Biochemist: The target is an SbsA Ig-like domain-containing protein from Thermanaerothrix, possibly just one domain of it: MLRYHPLQPDPDALPPSQVRFKSVKVEPWPEGRKVRVLMDITPFQQPPNIEVTITDLEGHEITSAHIIENVDYRLVITLHLRKIVPQTQYRLIVRMIYPDVGAVDEQSLIFELLPPPEA

The starting design is a 92-residue minibinder: QYIRIHIPGDDEDYDEEEREEQRREILEMLERNPDGIRYQFIFLSNESEKFFRTLYKLAMKSPKISPEAKRFVRRIRNKLIEMIRRRRRRRQ

Modelled complex:
Amino acid sequence: MLRYHPLQPDPDALPPSQVRFKSVKVEPWPEGRKVRVLMDITPFQQPPNIEVTITDLEGHEITSAHIIENVDYRLVITLHLRKIVPQTQYRLIVRMIYPDVGAVDEQSLIFELLPPPEA
Amino acid sequence: QYIRIHIPGDDEDYDEEEREEQRREILEMLERNPDGIRYQFIFLSNESEKFFRTLYKLAMKSPKISPEAKRFVRRIRNKLIEMIRRRRRRRQ
């Protein structure tokens, strides 16, 4: 099952406190102004909210996205980075959030953009 | 069945006419689709709140949007507000 279905629960679905990111990956776009964020998520009993943030290495926010009541167990989003930012390294932070519990999981990684994009 | 709706942020490269057209397209989707269709809202920057606030006001005023769709959009708005509030607390 690749998606939450409210009338046909996945027997492996986890309660909010146990939902986690199984995998988080960043695929830089060849031109270096976009990134694709790929998130694999444990099956869940209730749709979570997901917060995606990209910062510089000092923690200054570059961009973000919020996915409200996410239904996909494999979620892919594309984020546009501002072209006037001179850095080549960035930090991705993803948070799994339930309103009644707060953040139940958080993952971060460092990724690199232009140049050189092929590395 | 779910339909993804991407809510853009305020980008200086956009003009207001383009934003108005984007909001109209989303409103028409909410008007056309039958009850039972669900929407996955993806908010693509911190600045998407301004775009969505205008969209929300228009959706709540529309007689063409069903009460069920209005309740769904209101739930999404409330959750977005809560996420923004929690984010501000982390920055204290």

How does it sit?

Structural biologist: Its second strand and the following loop pair with the target's edge, backbone to backbone: binder F41, F43 and S45 meet target I68, H66 and S64. Its third helix lies across target H66 and I68, with basic side chains reaching target E51, E61 and E69. All structures and binding effects here are computed predictions, not measurements.

Biochemist: Call the best design so far the incumbent. Can changing the binder by F41I+E47M be regarded as beneficial?

Structural biologist: No, it is predicted to be severely detrimental. F41 paired with target I68, while E47 had no stable partner. The mutant cannot be placed reliably, so contacts cannot say which change matters.

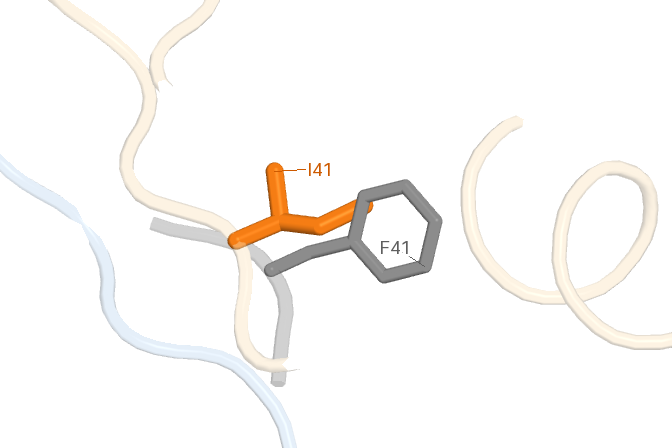
F41I, with no target residue near enough to draw; close-ups show old side chains gray, new ones orange and target residues blue. Each close-up shows one of several predicted models, with close polar atoms joined by dashes; the text goes by what most predictions agree on, which may be fewer bonds.

Biochemist: If the incumbent acquires E12R+R87K, which way does binding move?

Structural biologist: Upward, in the prediction, and both carry forward. In helix 3, K87 keeps the salt bridge to target E61, loses the one to E51, and hydrogen-bonds to S64 instead of T53. Loop residue R12 only grazes target R82. Neither change earns the credit alone.

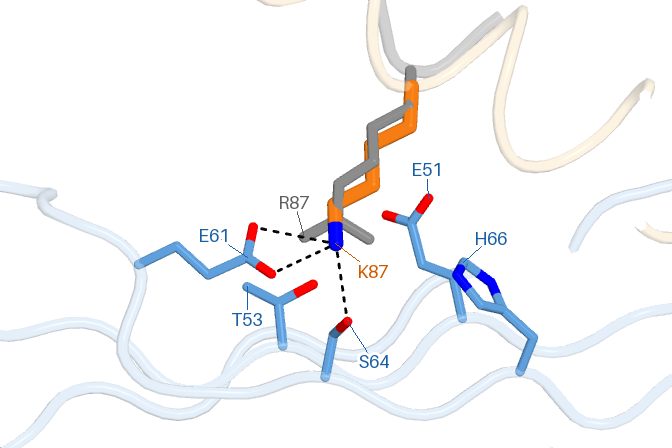
R87K near target E51, T53, E61 and S64.

Biochemist: What would you expect K79T to do?

Structural biologist: Probably strengthen binding, so it joins the incumbent. This helix position gives up its salt bridge to target E69 but stays against I68, which binder L80 now also reaches. A shorter side chain may let the helix settle around that isoleucine.

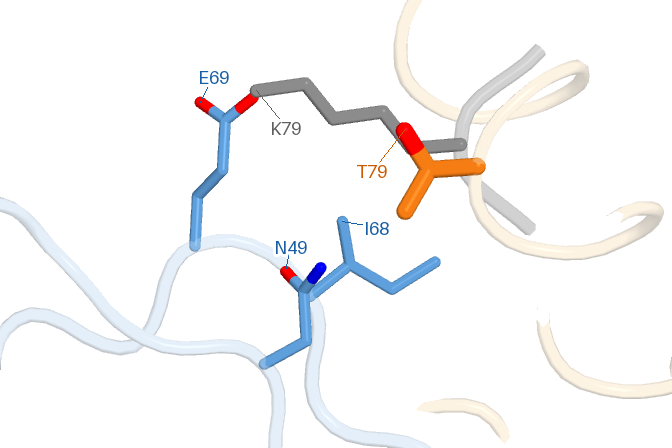
K79T near target N49, I68 and E69.

Biochemist: Is T79E an improvement?

Structural biologist: No, the prediction is unfavorable. The glutamate gains a hydrogen bond to target N49 but sits beside E69, where repulsion between the acids plausibly outweighs it.

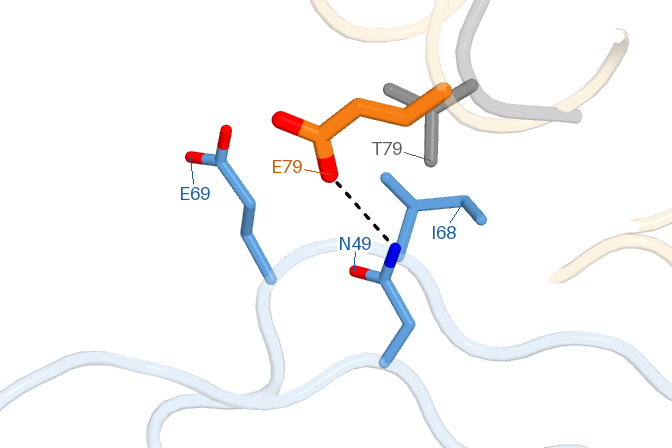
T79E near target N49, I68 and E69.

Biochemist: Where would D13Y+M83F+K87R take binding?

Structural biologist: Sharply downward, most likely. F83 loses methionine's contact with target E51, R87 lacks lysine's hydrogen bond to S64, and binder R91 loses its bridge to E61. The rigid ring may displace the helix, though it is not tested alone. Position 13 stays peripheral.

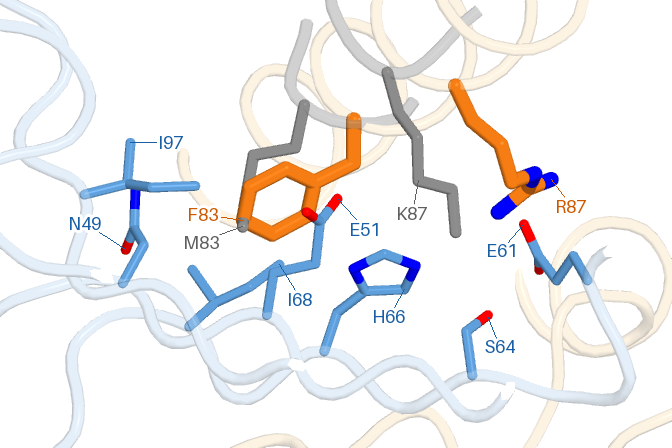
M83F+K87R near target N49, E51, E61, S64 and H66.

Biochemist: What do you expect from N46F+T79V?

Structural biologist: Probably weaker binding. V79 meets target I68 as threonine did, and loop position 46 is marginal before and after. Yet binder M83 and K87 both lose packing against target E51, suggesting a subtly disturbed helix.

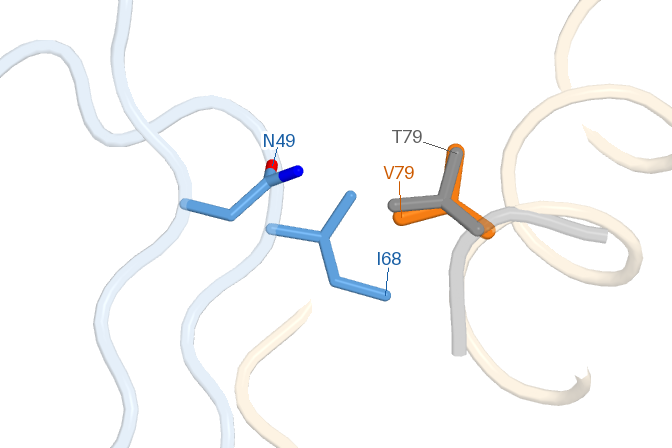
T79V near target N49 and I68.

Biochemist: Does I42L+R90K help?

Structural biologist: No, it is predicted to hurt. On the strand, L42 keeps target I67 but misses I77. On the helix, K90 loses arginine's salt bridge to target E51, perhaps through shorter reach. Even these conservative swaps shed contacts.

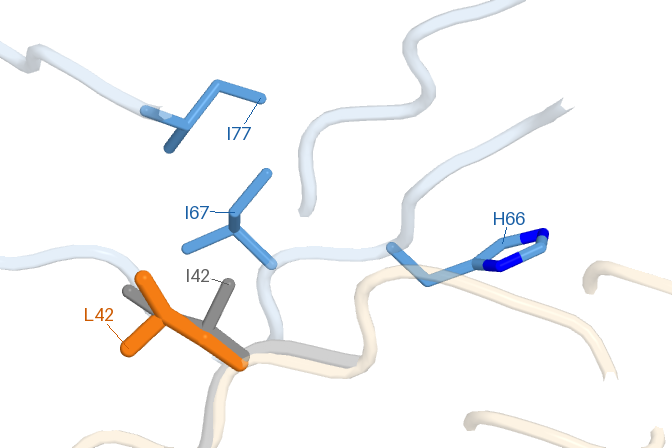
I42L near target H66, I67 and I77.

Biochemist: Suppose the incumbent takes R38K+M83A. Which direction?

Structural biologist: Downward, most likely. M83 spanned target N49, E51, H66 and I68, whereas alanine just brushes H66, presumably leaving a gap. Strand position 38 loses only a faint contact with target P6.

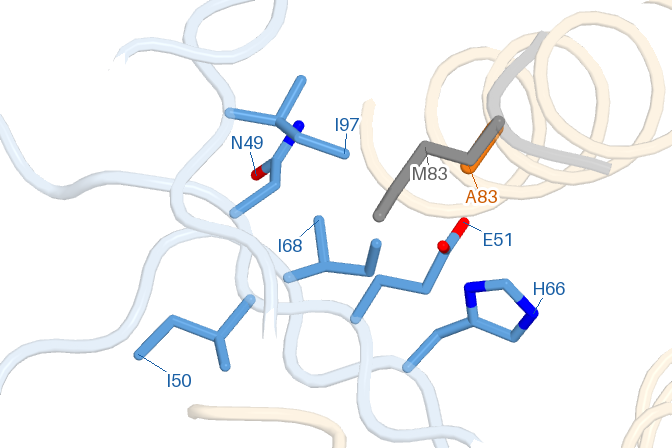
M83A near target N49, E51, H66 and I68.

Biochemist: What should R38I+F41Y+F43S do?

Structural biologist: Probably weaken binding greatly. The binder shifts, and positions 41, 43 and 45 all lose their backbone hydrogen bonds to the target. Serine cannot cover target H66 and I68 as F43 did, which may unseat the strand, though the other changes could contribute.

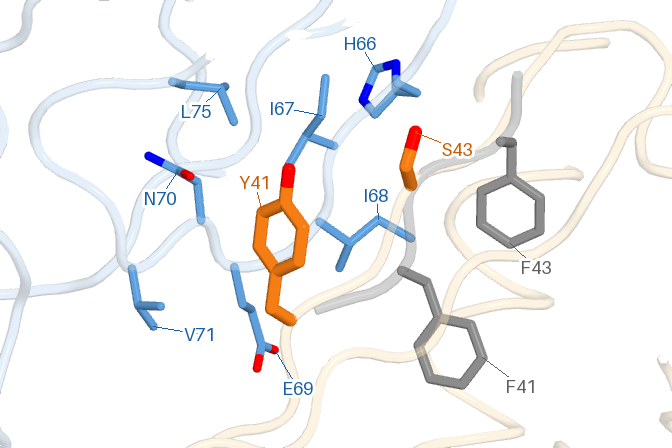
F41Y+F43S near target H66, I67 and I68, with the old binder laid onto the new pose.

Biochemist: Can R12D+F72Q+L80H be considered beneficial?

Structural biologist: Yes, by prediction, and all three enter the incumbent. Binder H80 lies against target H66 and I68 as leucine did, while D12 and Q72 have no lasting partners. The contacts do not explain the gain.

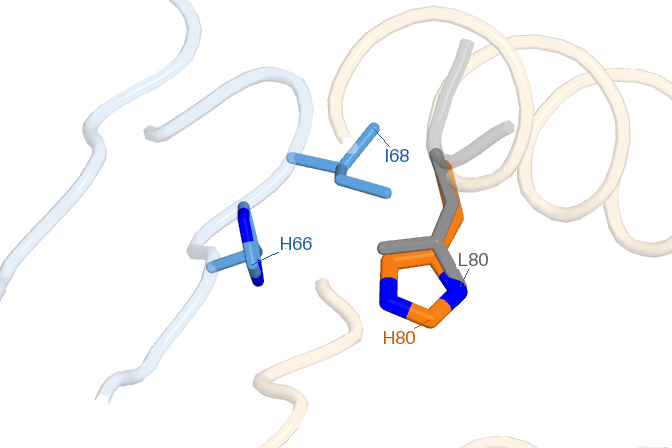
L80H near target H66 and I68.

Biochemist: With Q40K+L44F, where does binding go?

Structural biologist: Far downward, most likely, despite new packing of loop residue F44 against target A65 and L79. K40 replaces the strand's hydrogen bond to target N70 with a salt bridge to D72, and binder R4 loses its own bridge there. The two bases may be competing.

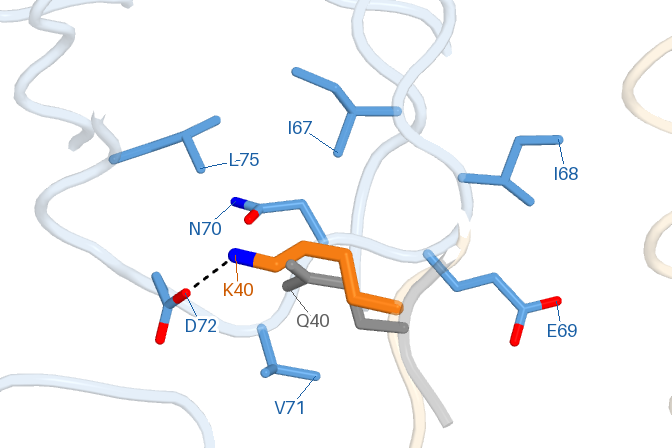
Q40K near target I67, N70 and D72.

Biochemist: What would Y2Q+Q40R do to binding strength?

Structural biologist: Probably reduce it. Tyrosine on strand 1 rested against target V71, which glutamine only skims. R40 meets that valine instead, but loses the hydrogen bond to target N70.

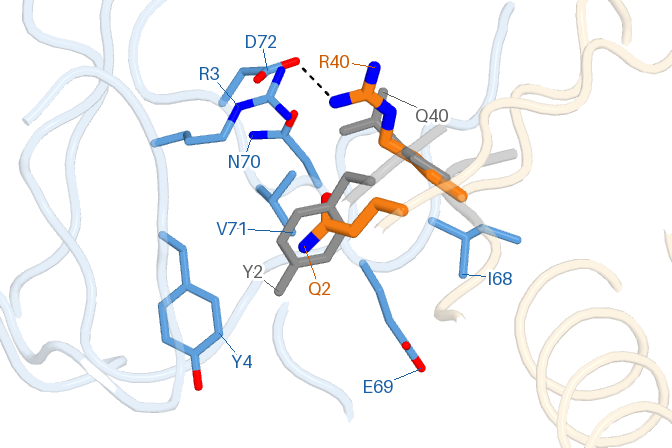
Y2Q+Q40R near target R3, N70 and V71.

Biochemist: Is M83S beneficial?

Structural biologist: No, it is modelled as detrimental. Serine gains a hydrogen bond to target E51 but loses N49, and binder H80 slips off target I68. This single change suggests that filling the space matters more than adding a polar bond.

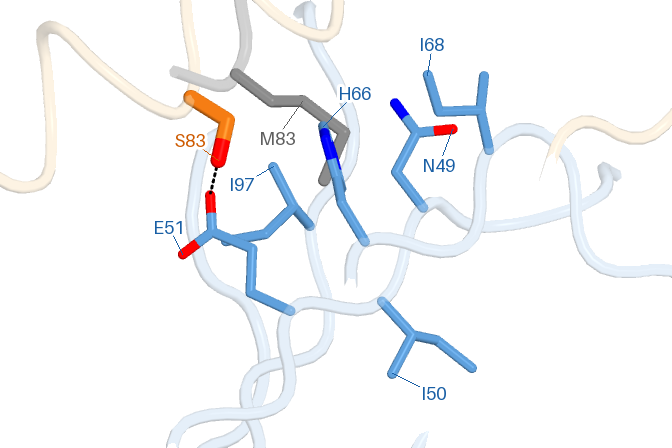
M83S near target N49, E51, H66 and I68.

Biochemist: Which way would E47G+R91Q move things?

Structural biologist: Probably nowhere; binding stays flat and the incumbent stands. Position 47 in helix 2 has no regular partner either way. Q91 gives up a salt bridge to target E61, perhaps affordable because binder K87 also serves that acid.

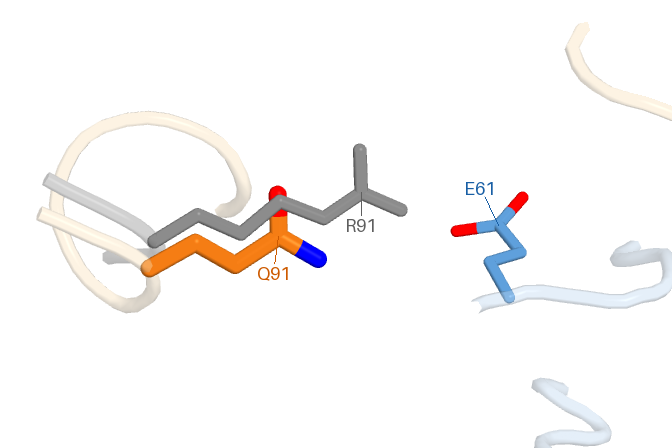
R91Q near target E61.

Biochemist: Your expectation for Y2E+Q40L+L44S?

Structural biologist: Probably a weaker interaction. E2 still meets target V71, and S44 remains marginal. L40 touches target N70, but its hydrocarbon side chain cannot supply glutamine's hydrogen bond, one possible cost.

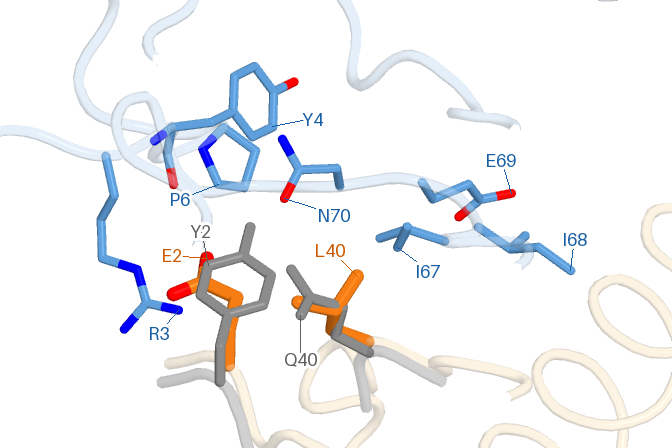
Y2E+Q40L near target R3, Y4 and N70.

Biochemist: Would H80T+M83N+K87L benefit the design?

Structural biologist: No, the predicted loss is large. T80 and N83 retain only glancing contacts where their predecessors covered target H66. L87 reaches that histidine but forfeits the bonds to target E61 and S64. Much of the helix's grip goes at once.

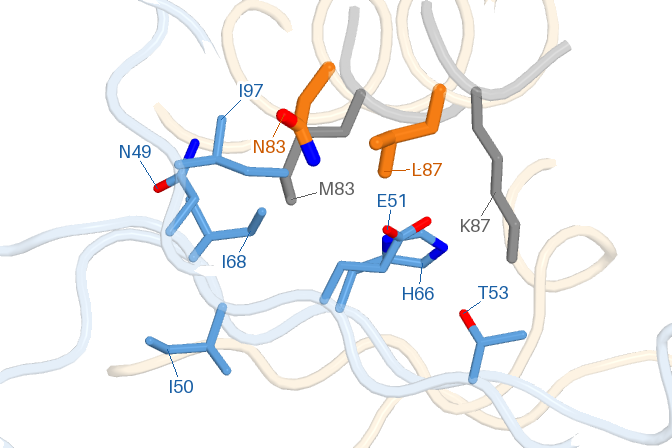
M83N+K87L near target N49, E51, H66 and I68.

Biochemist: If the incumbent gains Q40L+L44S+R91Q, where does it head?

Structural biologist: Downward, most likely. L40 lies against target I67 and N70 without the hydrogen bond, S44 skims fewer target residues than leucine, and Q91 hydrogen-bonds to target E61. R91Q appeared in a neutral mutant, so suspicion falls on the other two.

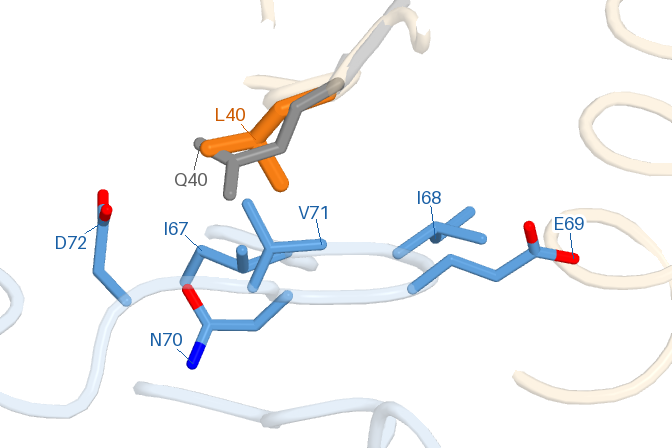
Q40L near target I67 and N70.

Biochemist: What, if anything, would I76V do?

Structural biologist: Probably nothing, so it is not kept. The valine in helix 3 meets target I68 more fully, while binder I42 loses target I77. Either branched hydrophobe seems acceptable.

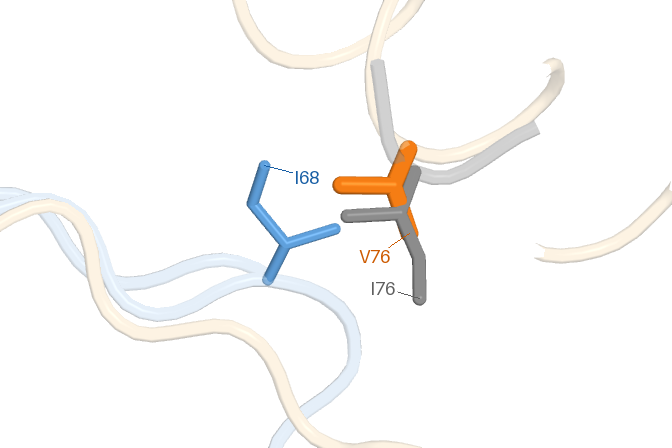
I76V near target I68.

Biochemist: Can Q40E+I84F be regarded as an advance?

Structural biologist: No, predicted binding falls steeply. E40 loses the hydrogen bond to target N70 and brings negative charge close to D72, a plausible penalty. Helix position 84 only brushes target H66 with either side chain, but cannot be cleared.

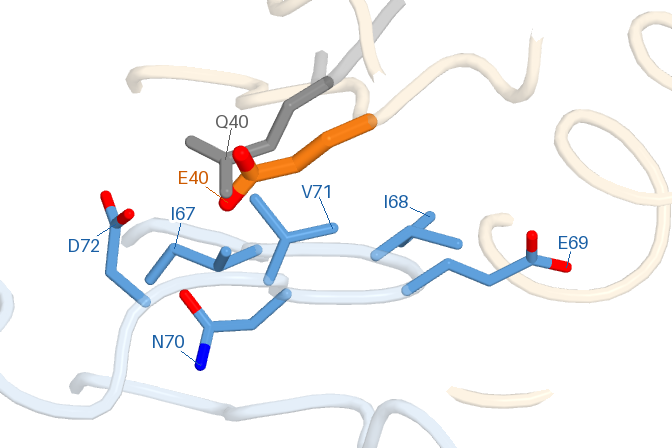
Q40E near target E69, N70 and D72.

Biochemist: Which design comes out best overall?

Structural biologist: The one carrying E12D+F72Q+K79T+L80H+R87K relative to the start. It is predicted to bind far better, with a confidently modelled interface: QYIRIHIPGDDDDYDEEEREEQRREILEMLERNPDGIRYQFIFLSNESEKFFRTLYKLAMKSPKISPEAKRQVRRIRNTHIEMIRRKRRRRQ

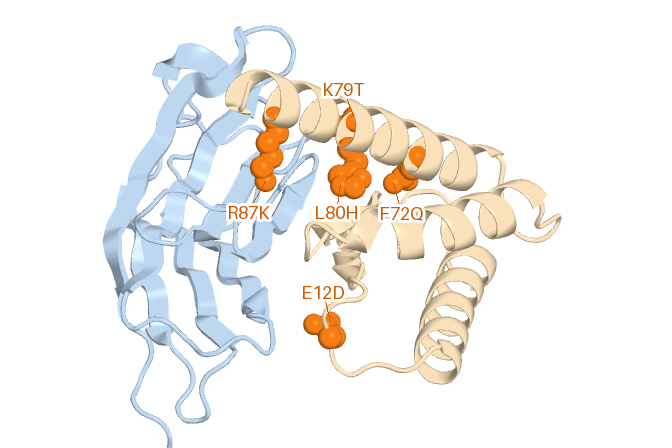
The final complex, target pale blue and binder pale orange, with side chains that differ from the start as orange spheres.

Biochemist: So what does this target want?

Structural biologist: The predictions favor a strand paired along target S64 to I68, retaining binder F41, I42 and F43. Beside it, they favor binder Y2 against target V71, R4 bridging D72, and a neutral Q40 hydrogen-bonding to N70. Every mutant replacing Q40 fares worse, though each carries other changes.

On the helix, they favor a small, uncharged T79 against target I68, H80 over H66 and I68, and a long, flexible M83 across N49 and H66. Basic binder residues R75, K87 and R90 meet target E69, E61 and E51 respectively, while positions 76 and 91 appear more forgiving.

They argue against acids at binder positions 40 and 79, shrinking 43 or 83, and trading a well-fitted side chain for an extra polar bond. Only the conclusions about 76, 79 and 83 have support from single changes; the rest are inferred from contacts and combined changes.